Student: The target is a sensor histidine kinase from Anaerotignum lactatifermentans.

Target sequence: MESLLSFARLSPTEIGEAELKASVQMILQLQMPLFHHKQITVEFNCTEPVWVCCTQEGLKKIFINLFTNAMDAMEAVKDRQKKIRISVMLTENFAVVEVEDNGKGMKAEEKERIFNPFYTTKSTGTGLGLYLVYQQLEEVGGSIQVYSEEGQGTLFRVMLPLKKVWGNDNV

Starting minibinder: MPDVFLNVGDVGFYIPGEDFPDPRLRRELVRAARGAPSLDDPRLRRLLRRAARLYGEEPPFVLSVDPEEFRRVLAAP

Modelled complex:
């Protein structure tokens, strides 16, 4: 029996598109008051404009939640400059976006649960932000991975499908 | 070069990377901003004045201050 329990996925024409470099630049500028308030520095490495199969609203949902997670992870850090680094690399079919913080990091048990719905109801009222990122990425055919060790910060790797140019008839 | 967001005293300073029109001025601004304890730093102020003369009302960077405070910083001796 082939189950219909798999996640719903948008068709290629329903997914929409956005230019990743400009979208992240705009999101970073919107977040400036929070970065300043929390004394966080940011670096964003993206050399060229890149079109991805995700709307600008979808990119906001992804990156605002990742930045919020990074800021929360650095909240208690006192012994170093709080920093977020964002880097974009391209593969044949994906833009690979890495969001790294130098915060508290995570234990192995936490990493196994951070993308699950309802994994914790700690003091954060926003408890499901990473689950929403996971859902958004599933809808567009992307993915997210986490790399973290306690005391050493966290790196989230997001894969966004590239918008293929040659599929256009404007030869 | 990366876009950078830096804190200069109590002011946030966003400097684009490759979208900044003058890469030499950009390099000097980033270097000065990283070393400056505030916007009152003489080297940073001179570079901000130079950018204001070159770009007027559309500077290629963003500061987290209101425009009146920024004009006051540029006008100070």
């Amino acid at each position: 029996m082939e189950s219909l329990l798999s996640f719903a996925r948008l068709s290629p024409t329903e997914i929409g598109e956005a230019e990743l470099k400009a979208s992240v630049q705009m999101i970073l500028q919107l977040q400036m008051p929070l970065f300043h308030h929390k004394q966080i520095t940011v670096e964003f490495n993206c050399t060229e404009p890149v079109w991805v199969c995700c709307t600008q609203e979808g990119l906001k949902k992804i990156f605002i939640n990742l930045f919020t997670n990074a800021m929360d992870a650095m909240e208690a850090v006192k012994d170093r400059q709080k920093k977020i680094r964002i880097s974009v690399m391209l593969t044949e079919n994906f833009a690979v976006v890495e969001v790294e913080d130098n915060g508290k990091g995570m234990k192995a048990e936490e990493k196994e649960r951070i993308f699950n719905p309802f994994y914790t109801t700690k003091s954060t009222g926003t408890g499901l932000g990473l689950y929403l990122v996971y859902q958004q990425l599933e809808e567009v055919g992307g993915s997210i991975q986490v790399y973290s060790e306690e005391g050493q910060g966290t790196l989230f790797r997001v894969m966004l499908p590239l918008k293929k140019v040659w599929g256009n008839d404007n030869v | 070069m990366p876009d950078v967001f830096l804190n200069v005293g109590d002011v946030g300073f966003y400097i684009p990377g490759e979208d900044f029109p003058d890469p030499r001025l950009r390099r000097e601004l980033v270097r000065a901003a990283r070393g400056a304890p505030s916007l009152d730093d003489p080297r940073l102020r001179r570079l901000l004045r130079r950018a204001a003369r070159l770009y007027g009302e559309e500077p290629p960077f963003v500061l987290s201050v209101d425009p009146e405070e920024f004009r006051r910083v540029l006008a100070a001796p």

Tutor: All structures and binding changes here are computed predictions, not measurements.

Student: The binder's Y14, on its second strand, rests against target L28, Q29 and M32. Is Y14F predicted to be a gain-of-affinity substitution?

Tutor: No, predicted affinity falls sharply, and no reliable binding pose emerges. Only the hydroxyl is removed, so it seems to matter, though the contacts don't show why.

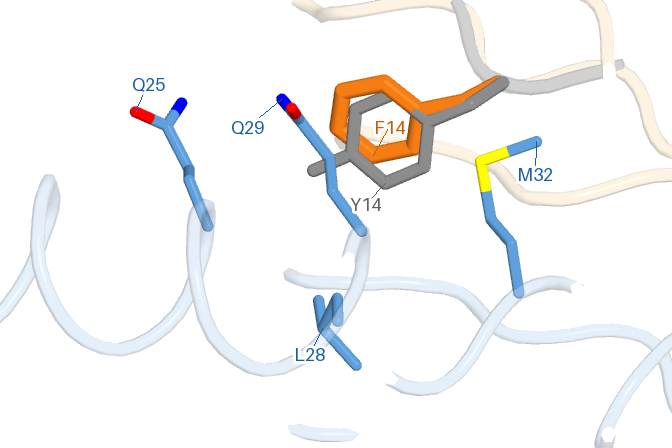
Y14F beside target Q25, L28, Q29 and M32, with the old side chain gray, the new one orange and target residues blue. Dashes in these pictures mark polar contacts in a single prediction; the text follows the consensus of the predictions, so the two can differ.

Student: Binder F5 nestles among target M32, F35, H36 and V42, while binder E18 grazes K21 and T47. Does F5Y/E18W push predicted affinity up or down?

Tutor: Far down, with no dependable pose. A hydroxyl may be unwelcome in F5's largely nonpolar site, but either substitution could be responsible.

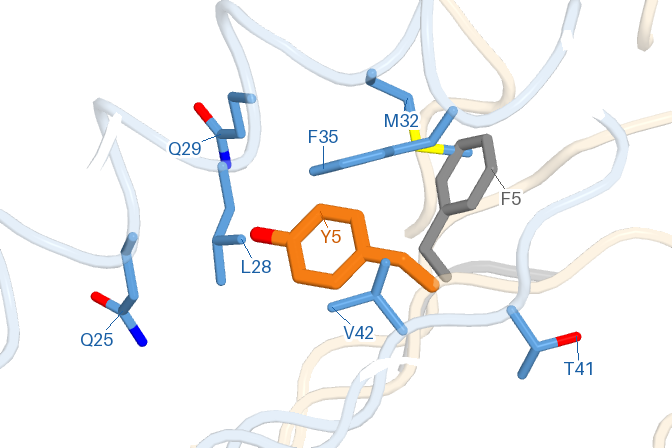
F5Y with target residues including M32, F35 and V42.

Student: Binder P2 lightly brushes target E43, F44 and N45. Tell me if P2D compromises modelled binding.

Tutor: Yes, severely, and the binder's placement becomes uncertain. Aspartate might repel target E43, or proline's rigidity may be missed.

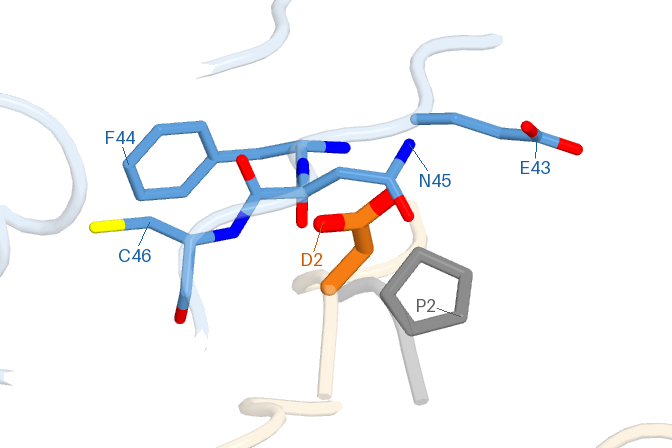
P2D, laid onto the earlier pose, near target E43, F44 and N45.

Student: In the binder's loops, E18 skims target K21 and T47, and S64 skims M32 and H36. What is expected of E18S/S64W relative to the start?

Tutor: Likely improved binding, making this the baseline. S18 hydrogen-bonds to target K21, and W64 lies against target M32, P33 and H36. The broad ring plausibly covers surface that serine leaves exposed, though either substitution may contribute.

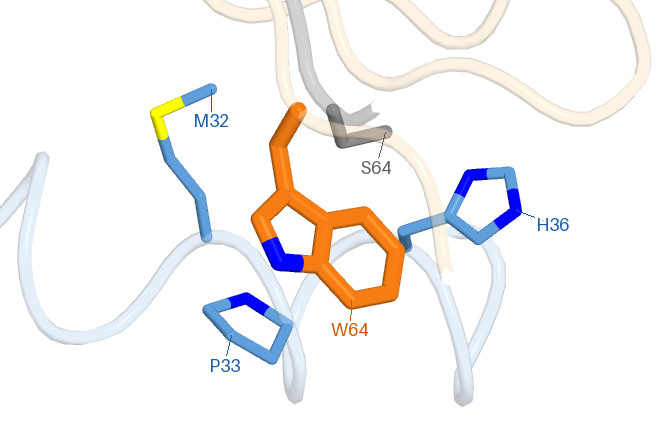
S64W beside target M32, P33 and H36.

Student: Binder V4 hardly reaches target V42 and E43, and V11 hardly reaches target H36. Does V4L/V11A weaken or strengthen predicted binding?

Tutor: It strengthens it, and both join the baseline. L4 packs against target E43, and A11's backbone hydrogen-bonds to target H36. Leucine's reach may help, as may alanine's compactness; this trial doesn't separate them.

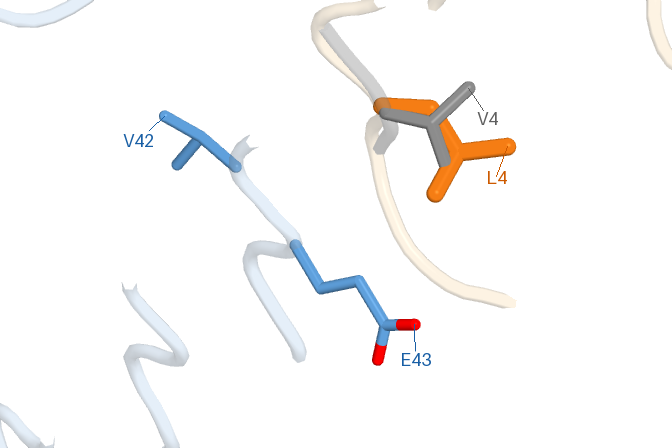
V4L beside target V42 and E43.

Student: Binder D3 hydrogen-bonds to target Q25 and meets F44 through packing and a backbone hydrogen bond. Binder S18 now only grazes K21 and T47. Is D3R/S18Y a gain in affinity?

Tutor: No, predicted affinity drops steeply, leaving no credible pose. Arginine may forfeit the bond to target Q25, or tyrosine may crowd the loop.

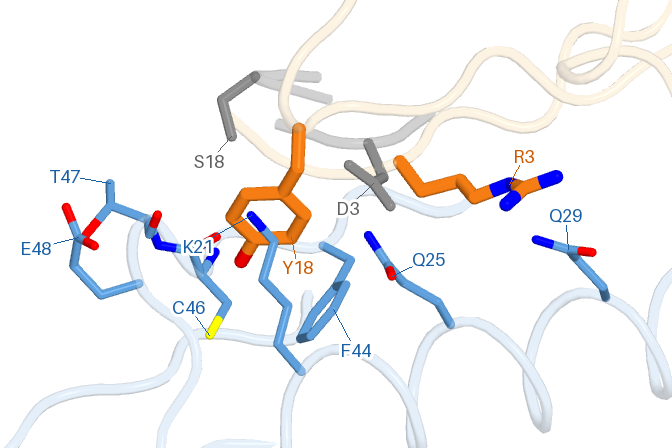
D3R/S18Y, laid onto the earlier pose, near target K21, Q25, F44 and T47.

Student: I'd welcome your opinion on F5H, which replaces the binder's ring amid target M32, F35, H36 and V42. Up or down?

Tutor: Well down in the prediction, without a trustworthy pose. This substitution stands alone, suggesting that a smaller, more polar ring cannot replace phenylalanine's hydrophobic packing.

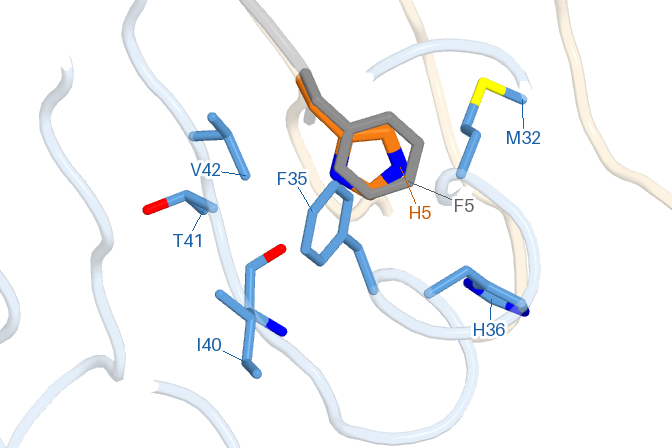
F5H among target M32, F35, H36 and V42.

Student: Binder L6 brushes target T41, and Y14 still lies against target L28, Q29 and M32. Tell me if L6V/Y14F compromises binding.

Tutor: Yes, predicted binding suffers greatly. V6 and F14 keep the same neighbors, so contacts don't explain it. Since Y14F also loses alone, the missing hydroxyl is the likelier cause.

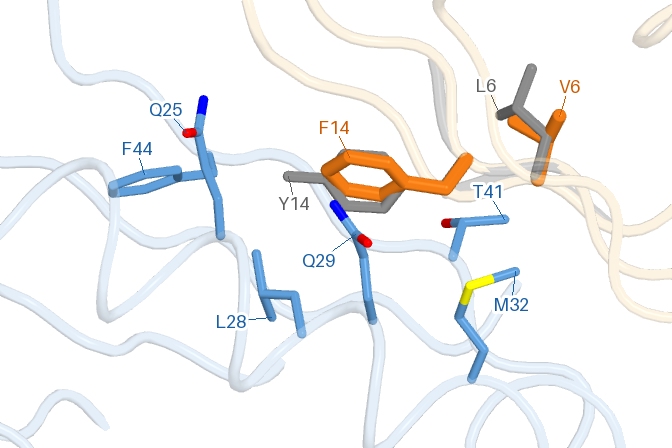
L6V/Y14F with target L28, Q29, M32 and T41.

Student: Binder D3 engages target Q25 and F44, while W64 covers target M32, P33 and H36. Report the expected outcome of D3F/W64R relative to the baseline.

Tutor: Likely much impaired, with no convincing placement. Phenylalanine's side chain cannot hydrogen-bond to target Q25, and arginine puts charge on a mostly nonpolar patch. Either could be costly.

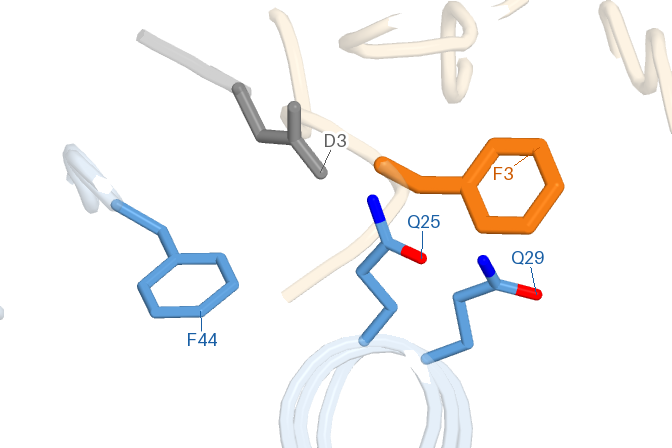
D3F, laid onto the earlier pose, near target Q25, Q29 and F44.

Student: Binder E57 sits in a loop without lasting target contact. Does E57D weaken or strengthen binding?

Tutor: It strengthens predicted binding and enters the baseline. D57 keeps the charge on a shorter side chain and likewise makes no stable contact, so the interface offers no explanation.

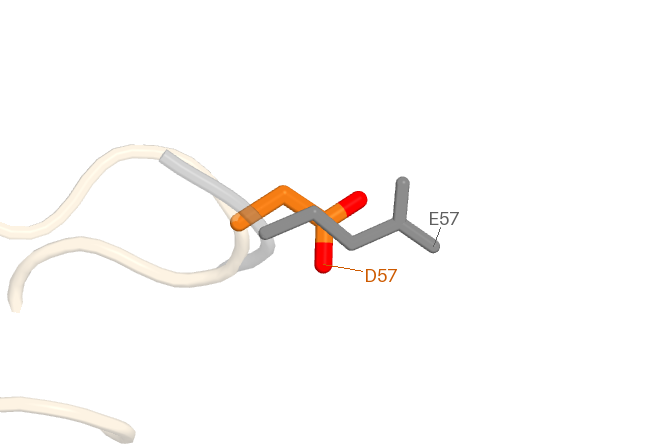
E57D, with no target residue close enough to draw.

Student: Binder L4 leans on target E43, while A33, in the binder's first helix, has no consistent target contact. Does L4N/A33S gain affinity?

Tutor: No, computed affinity is far lower and the pose is unresolved. Asparagine is more polar than leucine and less suited to strands, which may matter, although serine could also unsettle the helix.

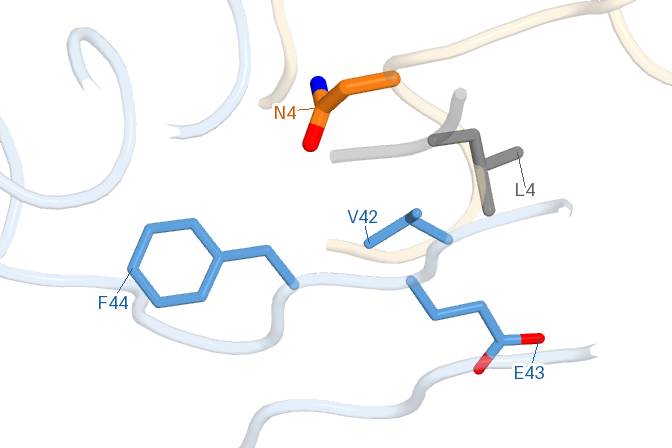
L4N, laid onto the earlier pose, near target V42, E43 and F44.

Student: The binder's loop residue V62 touches target M32. Does V62I move predicted affinity up or down?

Tutor: Up, and it becomes the baseline. I62 itself has no persistent contact, but binder L63 now meets target Q29 and M32, and binder V65 meets M32. Meanwhile, W64 loses target P33 and H36. The extra bulk seems to rearrange the loop around M32.

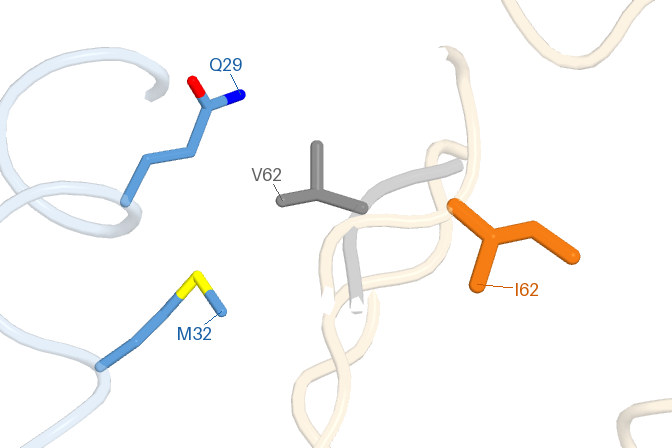
V62I near target Q29 and M32.

Student: Binder D3 holds target Q25 and F44. Binder N7 hydrogen-bonds to target H36 and the I40 backbone, and touches Q39. Tell me if D3I/N7Y compromises binding.

Tutor: Yes, heavily in the prediction, and no clear pose remains. Two short polar side chains give way to bulkier ones, probably sacrificing hydrogen bonds, though their shares of the loss are unknown.

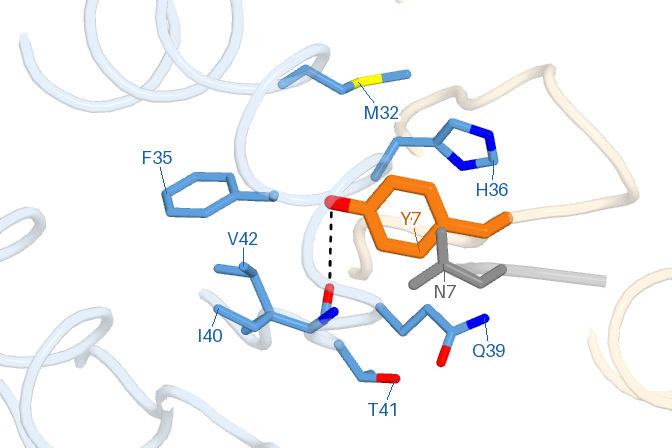
N7Y with target residues including H36, Q39 and I40.

Student: Binder F5 sits among target M32, F35, H36 and V42, with N7 bonded to target H36 and I40. What is expected of F5Y/N7Q against the baseline?

Tutor: Likely far weaker binding, with no reliable arrangement. Glutamine may overshoot asparagine's partners. F5Y appears in another loss, but again with a companion, so its role stays uncertain.

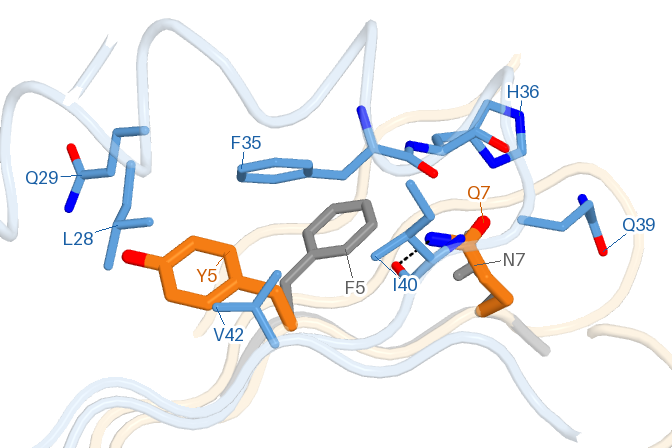
F5Y/N7Q near target F35, H36, Q39, I40 and V42.

Student: Binder P2 now rests against target E43 and N45. Does P2K weaken or strengthen binding?

Tutor: It greatly weakens predicted binding. K2 retains both contacts and forms a salt bridge with target E43, but approaches the positive target R85. Repulsion may contribute, yet since aspartate also loses here, proline's rigid backbone is the simpler explanation.

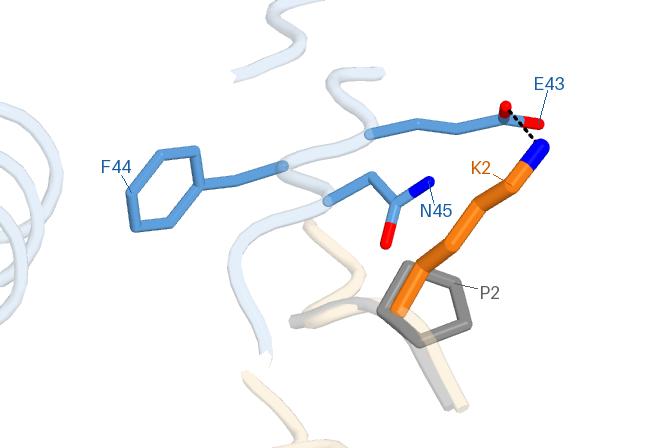
P2K beside target E43, F44 and N45.

Student: Binder Y14 currently contacts target L28 and M32. Is Y14K a gain-of-affinity substitution?

Tutor: No, modelled affinity falls a long way. K14 keeps target M32 but loses L28, while binder V65 picks up target P33. A flexible, charged chain presumably covers this helix less well than tyrosine does.

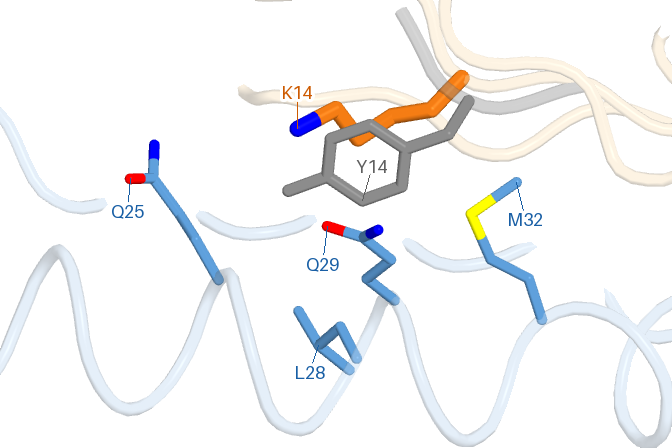
Y14K beside target Q25, L28, Q29 and M32.

Student: Binder F5 occupies the site formed by target M32, F35, H36 and V42, whereas W64 now just grazes M32. Does F5H/W64D send predicted affinity up or down?

Tutor: Sharply down, with no well-defined pose. F5H loses badly alone and could account for this, so little can be inferred about W64D.

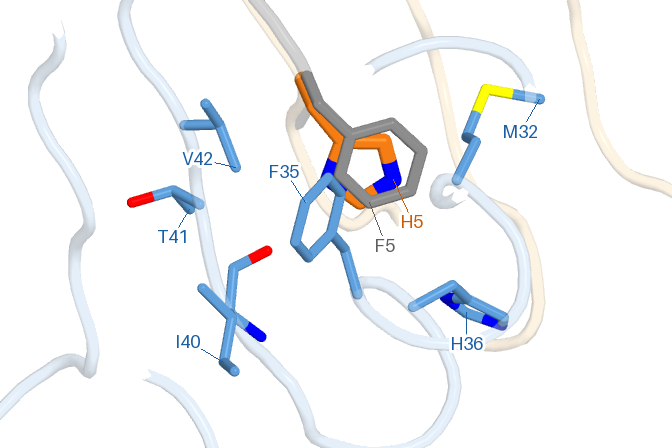
F5H surrounded by target M32, F35, H36 and V42.

Student: Which design is best overall, and what does this target want?

Tutor: The design carrying V4L/V11A/E18S/E57D/V62I/S64W is predicted to bind far better than the start, with a confidently modelled interface.

Final sequence: MPDLFLNVGDAGFYIPGSDFPDPRLRRELVRAARGAPSLDDPRLRRLLRRAARLYGDEPPFILWVDPEEFRRVLAAP

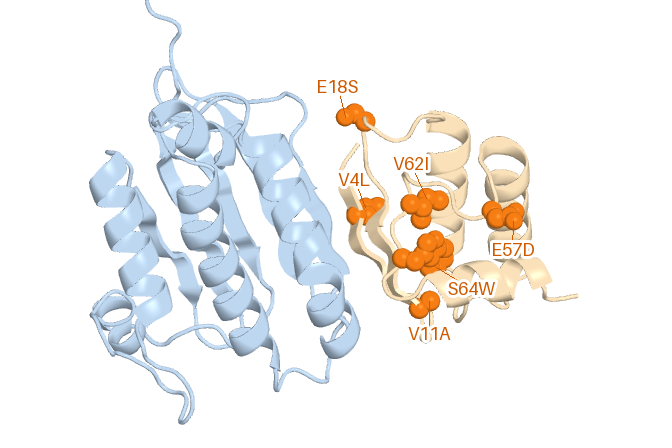
The final complex, with the target pale blue, the binder pale orange and side chains that differ from the start as orange spheres.

Tutor: The predictions favor a binder strand that pairs with the target's strand, through backbone bonds from binder D3 to target F44 and binder F5 to target V42. Along that stretch, they favor proline at 2, phenylalanine at 5, and apparently leucine at 4. Short polar side chains at 3 and 7 reach target Q25, H36 and I40, although neither position is varied alone.

Against the target's helix, they favor tyrosine at binder position 14 and a nonpolar loop that brings L63 and V65 onto target M32, helped indirectly by I62. Binder S18 can bond to target K21, while the benefit of D57 remains unexplained.

They argue against charge at binder position 2, more polar rings at 5, and phenylalanine or lysine at 14. Larger side chains at 3 and 7 are probably best avoided too.